Substitutions in a minibinder against ferredoxin-type protein NapF

The target was NapF, a ferredoxin-type protein from Gammaproteobacteria, and the sequence used may represent a single domain.

Target sequence: MSSSVTLSRRRLFKRDSQPLITLPWVSLEVDFIASCTRCEACVTACETNIIRHGDGGFPTIDFSQGECTFCQQCADACPEPIFDTTQTEPWPQQKVAVSQACLAHQGVYCRSCGELCEQEAISFKPGISSVPDINIADCTGCGACIAPCPTQAIAVIQTSEEDHV

The site lay mostly in loops and combined aromatic, polar and acidic side chains. The binder was a helical protein of 80 residues.

Starting binder sequence: SEFEEIIEEVARVLREMAEMGNRLARIQLKMLRRRARSPKALRRAIANLIRIARNHGMPEEIIERIERIYERAERLVARQ

The predicted pose of the binder on its target:
Amino acid sequence: MSSSVTLSRRRLFKRDSQPLITLPWVSLEVDFIASCTRCEACVTACETNIIRHGDGGFPTIDFSQGECTFCQQCADACPEPIFDTTQTEPWPQQKVAVSQACLAHQGVYCRSCGELCEQEAISFKPGISSVPDINIADCTGCGACIAPCPTQAIAVIQTSEEDHV
Amino acid sequence: SEFEEIIEEVARVLREMAEMGNRLARIQLKMLRRRARSPKALRRAIANLIRIARNHGMPEEIIERIERIYERAERLVARQ
Repeated sequence: MSSSVTLSRRRLFKRDSQPLITLPWVSLEVDFIASCTRCEACVTACETNIIRHGDGGFPTIDFSQGECTFCQQCADACPEPIFDTTQTEPWPQQKVAVSQACLAHQGVYCRSCGELCEQEAISFKPGISSVPDINIADCTGCGACIAPCPTQAIAVIQTSEEDHV
Repeated sequence: SEFEEIIEEVARVLREMAEMGNRLARIQLKMLRRRARSPKALRRAIANLIRIARNHGMPEEIIERIERIYERAERLVARQ
């Protein structure tokens, strides 16, 4: 049974019709919904406990609970041919974006996301309160910046291969 | 300290893997010091590195080196 959530416009965090936060390491050749048996092995394997039961019992990521450490344990635990553990990027197309809810759009100083981004993908122009600038190429999609944001202005987005060229 | 020496050895392995083209190793190198704040956390990080190295088909010499570092971390945890 397919879910209608893949195209919902009520998902404010997903601008490019990607309704779920997918697990890392998923092969681009695989239809995750068609292949996943909902066995929960990946939920148990996640060392930061960010994988939870989503709609229809399918696993999804909840970055409010923490961030991905890129350990590949979820992929190794899965008994189905869903994941590609030879990938060196955890999510080739998953990044983050800053919305208008960011305090910087209100003229308020805030550097929380930049201070927590271990990849240094988030920069700020000098001067008055600056909206964070996210370098898509450097962003790993780890979610570390999401929970600390005081206005929840940072959301997961999906990019296409064209956006990286 | 032994803890700091182990962290530096892990960092050297991650840098070598990154120089061989492993982007995940470069990502992990940037995360290492914030993530490995205790002997137990360091042991976990090294165990994950063994997994990654095997999954990515790294040279056996690299994998064996990481395994030796893991043994040092295990002994450190046992003494704490």

Binder helix 2 lay across target W25 and F70 and reached target E67, E89 and E118, while helix 3 faced target E47, Q72 and D76. All structures and outcomes were computed predictions, with nothing measured in the laboratory. A script chose the substitutions, and each step was compared with the best design so far, termed the reference.

1. The first step combined L14R, R35H and I50L. R35, on helix 2, had formed a salt bridge with target E67, whereas L14 and I50 had no persistent target contact. In predicted binding, the variant was superior to the starting design and became the reference. H35 hydrogen-bonded to target E67 and lay against target E67 and T69, and binder Q28 gained packing with target F70. The compact ring may have fitted this loop better than arginine, although its contribution was not isolated.

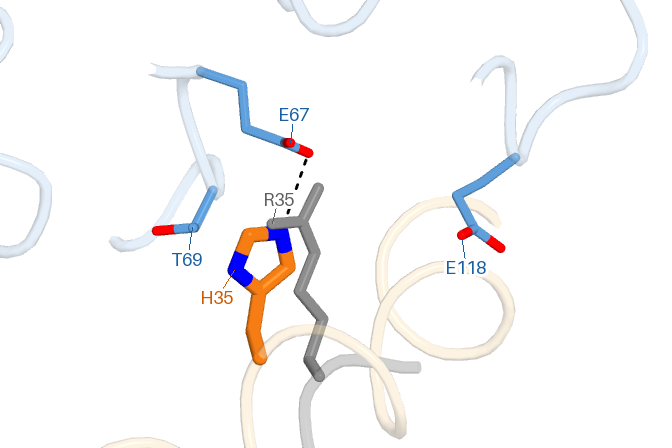
R35H is shown with target E67, T69 and E118, with the old side chain in gray, the new one in orange and target residues in blue. Only one of the repeated predictions is pictured each time, with dashes for its possible hydrogen bonds; a bond that most other predictions lack is treated as absent in the text.

2. R23Q and R34L removed two positive charges from helix 2. R23 had paired with target E89, and R34 with target E67 and E118, besides hydrogen-bonding to the backbone of target L116. With these substitutions, the modelled hold on the target loosened greatly, and the reference was retained. The variant could not be placed reliably. Loss of charge pairing with an acidic surface was a plausible cause, but the two positions were not separated.

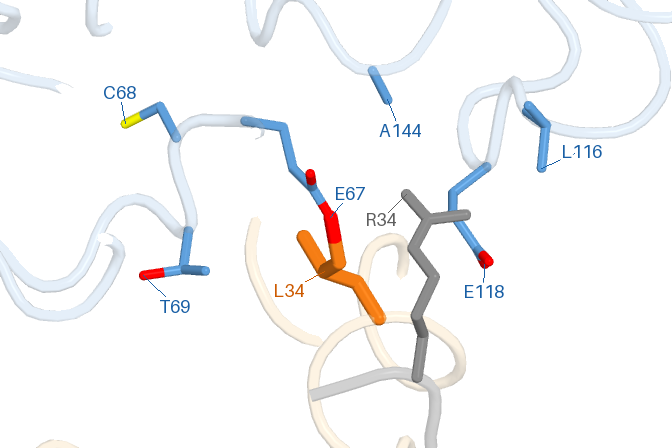
R34L is shown with target residues including E67, L116 and E118.

3. I27V, R34N and R51N shortened three side chains. I27 had rested against target F70, Q119 and T140, R34 had bridged target E67 and E118, and R51 had paired with target D76. The result was a probable large impairment of binding, and the set was discarded. No dependable binding geometry emerged. Asparagine cannot form salt bridges, and valine may have covered target F70 less fully.

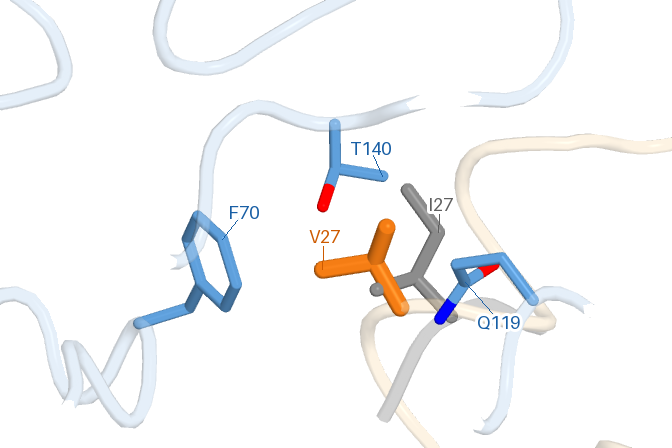
I27V is shown with target F70, Q119 and T140.

4. I27L, R44L and N55L introduced three leucines. I27 had contacted target F70, Q119 and T140, while on helix 3, R44 had touched target E47 and N55 had hydrogen-bonded to target Q72 and touched target T85. Following these substitutions, the predicted complex was much less stable, and none was kept. The binder's position was too uncertain to assign contacts. Leucine may have been a poor partner for the polar surface facing helix 3, or the altered branching at position 27 may have mattered.

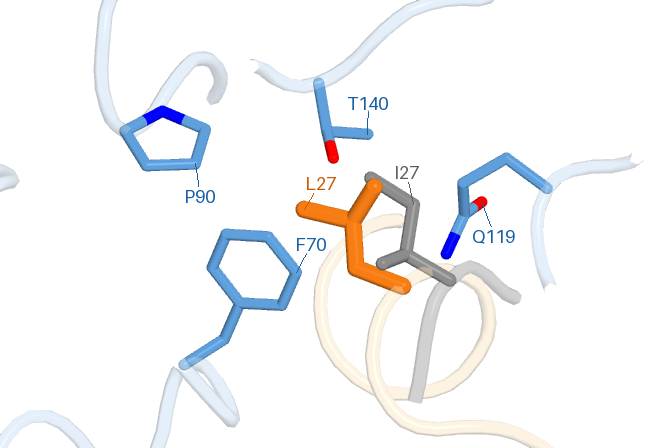
I27L is shown with target F70, P90, Q119 and T140.

5. L24I, Q28L and H56Q were made together. L24 had nestled against target W25, F70 and T88. Q28 had hydrogen-bonded to the target backbone at T69 and F70, and H56 had done so at T85 and Q87. As a binder, the variant was predicted to be far inferior to the reference and was dropped. I24 touched target W25 and P90 but no longer F70, L28 only grazed target T69, and Q56 kept the backbone bonds without the histidine's packing. Disengagement from the loop bearing target F70 offered a likely explanation.

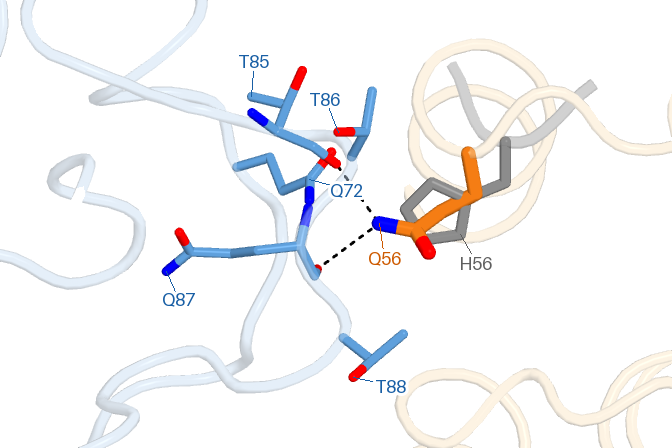
H56Q is shown with target Q72 and T85 through T88.

6. N55R was tested alone, replacing the helix 3 residue that had hydrogen-bonded to target Q72 and touched target T85. With N55R, the computed hold on the target tightened, and the variant became the reference. R55 preserved the bond to target Q72 and added a salt bridge to target D76. The new charge pair apparently outweighed some packing lost by binder R51, I52 and H56.

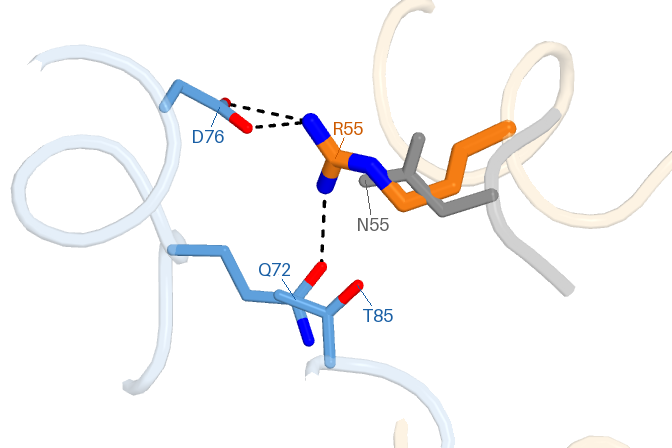
N55R is shown with target Q72, D76 and T85.

7. N22D altered the loop before helix 2, and E61S altered helix 4. Neither original residue had contacted the target consistently. The pair gave a predicted improvement in binding and was carried forward. The new residues also stayed clear of the target, and binder M31 lost its packing against target E118. The contacts did not explain the gain.

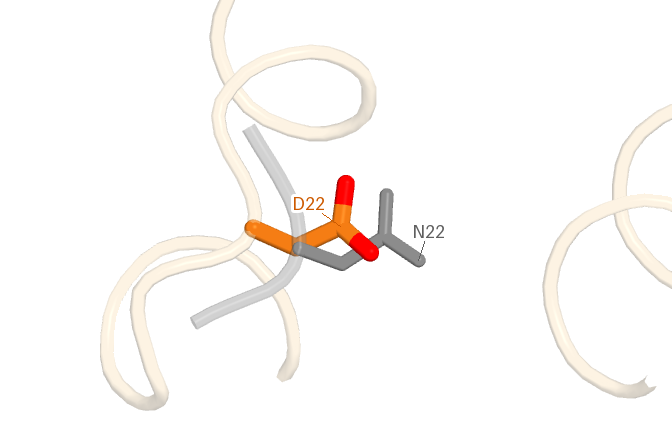
N22D is shown, with no target residue near enough to be drawn.

8. A45I in helix 3 and Y70R in helix 4 replaced binder residues with no lasting target contact. Following these substitutions, the modelled complex was about equally stable, and the reference was unchanged. Neither new side chain engaged the target, which may explain the tolerance. Binder R23 lost its salt bridge to target E89 without evident cost.

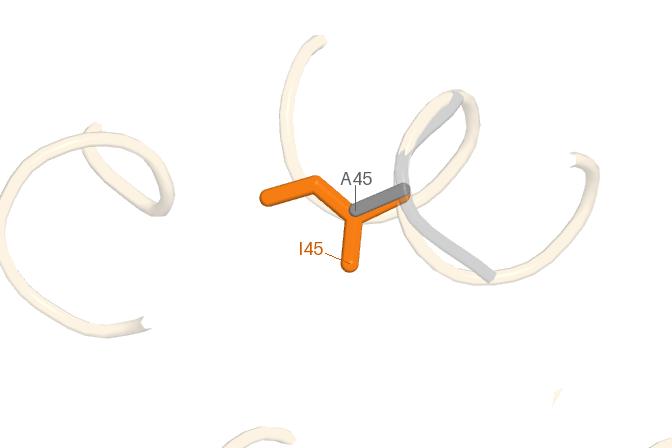
A45I is shown, with no target residue within drawing range.

9. R55Y replaced the arginine that paired with target D76, hydrogen-bonded to target Q72 and, in this reference, touched target T85. In terms of predicted binding, it made the binder far inferior, so R55 stayed. No reliable arrangement of the complex was obtained. Tyrosine lacks the positive charge, but so did the earlier asparagine, which had supported a defined interface. This suggested that the bulky, rigid ring also fitted poorly.

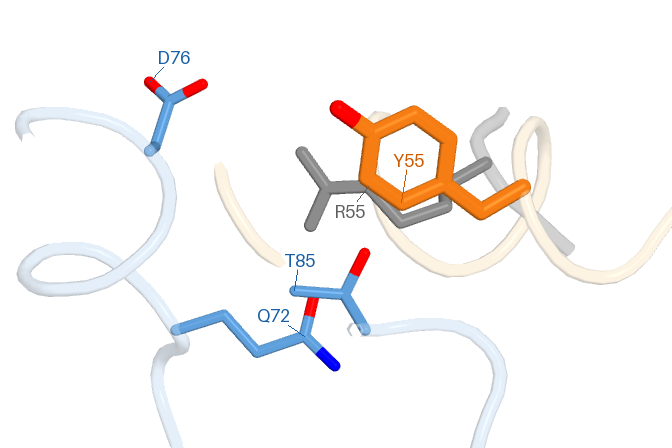
R55Y is shown with target Q72, D76 and T85.

10. H56Q was paired with I69L. By this stage H56 only brushed target T85, and I69, in helix 4, had no regular target contact. With the pair, the predicted hold loosened, and neither was adopted. Neither new residue engaged the target, while binder R44 lost its salt bridge to target E47 and binder R55 its contact with target T85. A small displacement of helix 3 could account for this, although the responsible substitution was not identified.

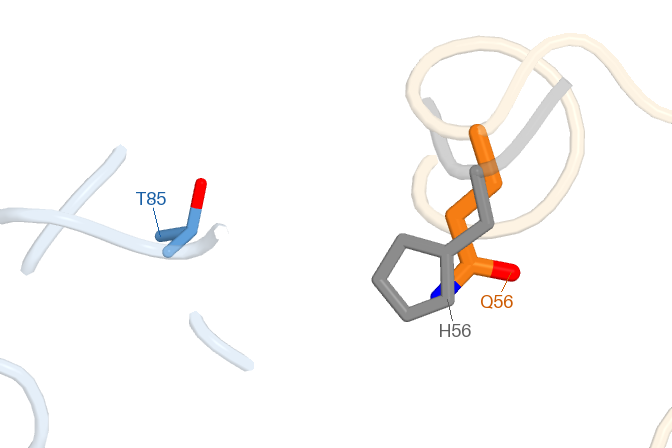
H56Q is shown with target T85.

11. This step combined I27M, A45I and R55K. I27 had lain against target F70 and T140, with a backbone hydrogen bond to target Q119. R55 had engaged target Q72, D76 and T85, and A45 had no partner. The prediction was an impairment of binding, and the reference stood. M27 additionally reached target P90 but lacked the bond to target Q119, K55 kept the polar interactions but not the contact with target T85, and I45 remained free. Binder R23 and N48 lost polar links to target E89 and E47, respectively. New contacts by binder L24, M31 and N48 apparently did not compensate.

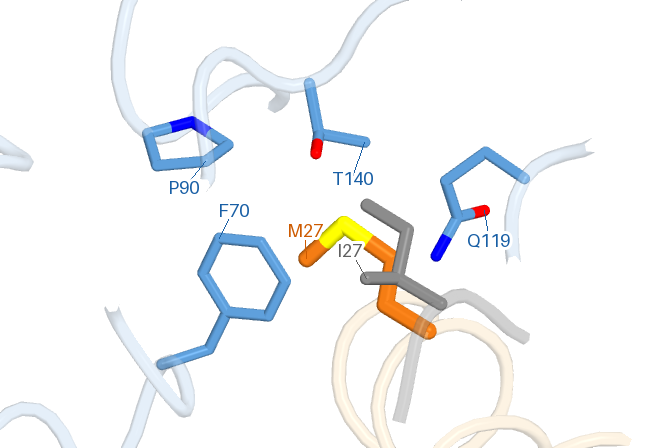
I27M is shown with target F70, P90, Q119 and T140.

12. Q28L, H35R and V77I were introduced together. Q28 had bonded to the backbone of target T69 and F70, H35 had engaged target E67 and T69, and V77 in helix 4 lay outside the interface. Following the substitutions, the computed complex was much less stable, and the set was rejected. The binder adopted a different placement, in which none of the new residues maintained target contact. Leucine's side chain cannot form the hydrogen bonds that Q28 made, which may have contributed.

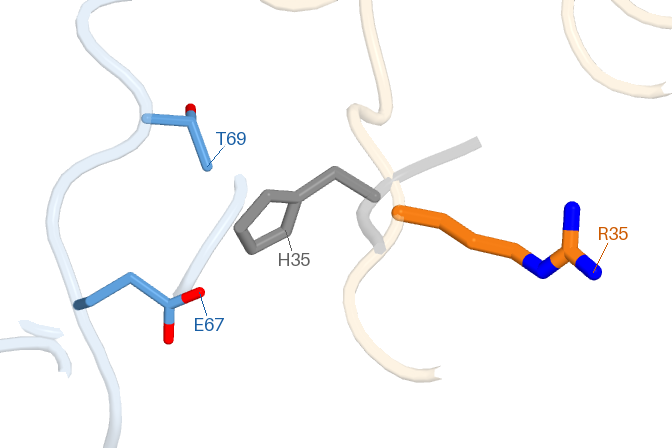
H35R is shown with target E67 and T69.

13. H35N and R51N placed an asparagine on each interface helix. H35 had sat against target E67 and T69, and R51 had formed a salt bridge with target D76. In expected binding, the variant was far inferior to the reference and was not kept. Its position on the target was unresolved. The short, neutral side chains probably replaced neither the ring's packing nor the arginine's charge.

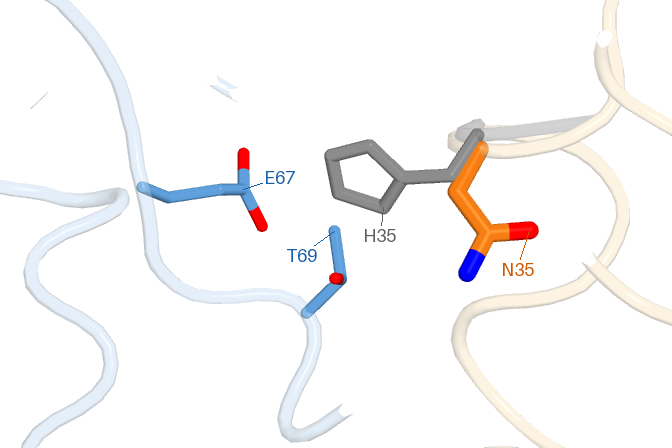
H35N is shown with target E67 and T69, with the variant superimposed on the reference's placement.

14. H35R was combined with I69L. H35 had hydrogen-bonded to target E67 and touched target T69, whereas binder I69 lay outside the interface. With these substitutions, the modelled hold loosened greatly, and both were dropped. R35 still touched target E67 and T69 but lacked the hydrogen bond, and L69 found no partner. Binder R34 lost its bond to the backbone of target L116, and binder N48 exchanged its bond to target E47 for one to the backbone of target C71. Together with step 1, this suggested a preference for histidine at position 35, although I69L had also accompanied the decline in step 10.

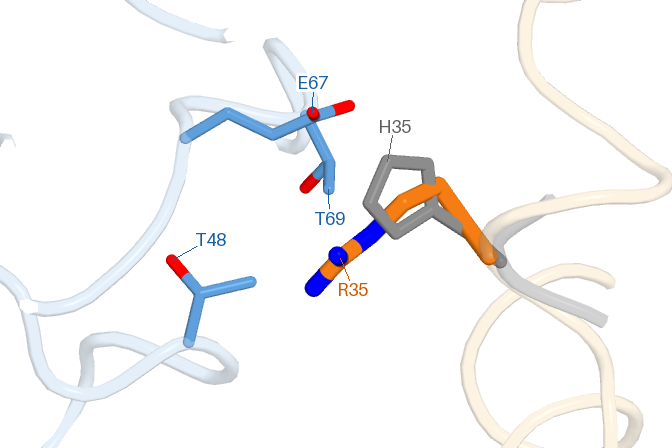
H35R is shown with target T48, E67 and T69.

15. K30H and R44W replaced basic side chains with rings. K30 had lain along target E118 and Q119, and R44 had formed a salt bridge with target E47. The outcome was a large predicted impairment, and the reference was retained. The binder docked differently, with H30 disengaged and W44 against target W25, F70, P90 and T140 and bonded to the backbone of target T88. Tryptophan may have competed for the aromatic patch previously covered by helix 2.

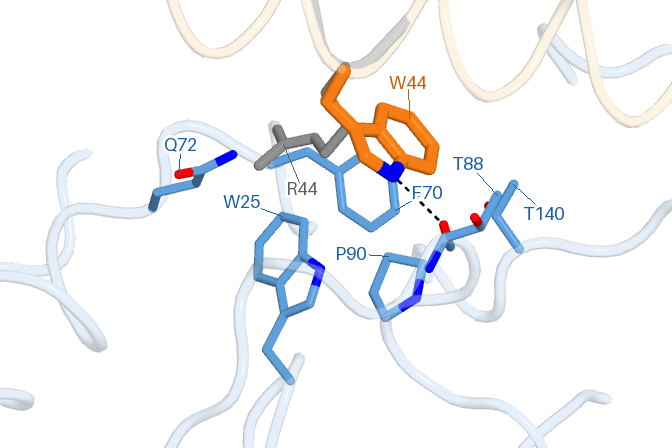
R44W is shown with target residues including W25, F70, P90 and T140, with the reference binder superimposed on the variant's placement.

16. Q28N and H35R both altered helix 2, where Q28 had bonded to the backbone of target T69 and F70 and H35 had contacted target E67 and T69. Following the pair, the predicted complex was much less stable, and neither was retained. In a changed placement, N28 had no sustained contact, while R35 paired with target E67 and E118 and bonded to the backbone of target L116, as binder R34 had done in the reference. The shorter amide may have failed to reach the loop, or the added arginine may have drawn the helix out of register.

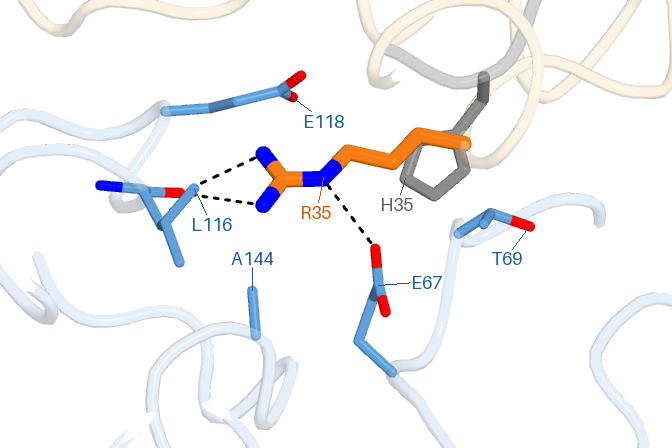
H35R is shown with target residues including E67, T69, L116 and E118.

The best design overall was that of step 7, carrying L14R, N22D, R35H, I50L, N55R and E61S. It was predicted to bind far better than the starting design, and its interface was modelled with confidence.

Final binder sequence: SEFEEIIEEVARVRREMAEMGDRLARIQLKMLRRHARSPKALRRAIANLLRIARRHGMPESIIERIERIYERAERLVARQ

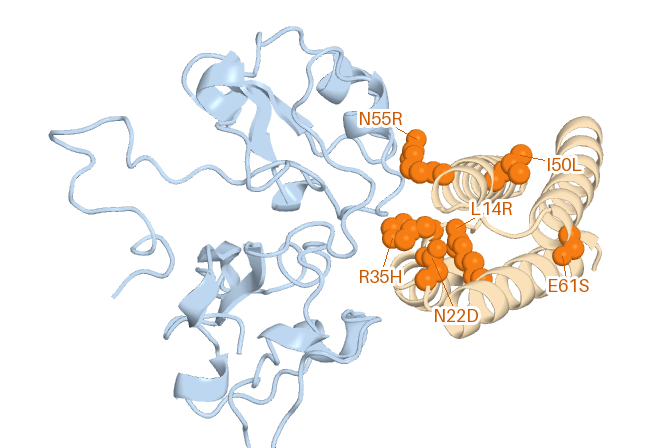
The final complex is shown with the target in pale blue, the binder in pale orange and side chains that differ from the start as orange spheres.

The predictions favored a binder that covered the target's aromatic patch with aliphatic side chains and met the surrounding acids with long, basic ones. On helix 2, L24, I27 and M31 covered target F70, and K30 lay along target E118 and Q119. Binder R23 paired with target E89, R34 with target E67 and E118, R44 with target E47, and R51 and R55 with target D76. Among the polar residues, binder Q28 reached the backbone of target T69 and F70, H35 bonded to target E67, and N48 to target E47.

Only position 55 was tested alone, and there arginine was favored over asparagine and, strongly, over tyrosine. The other preferences rested on combined substitutions, which pointed toward keeping isoleucine at 27, glutamine at 28, histidine at 35 and arginine at 34, 44 and 51. The predictions disfavored variants that neutralized those arginines, shortened or removed the amide at 28, or placed a large aromatic side chain at 44 or 55.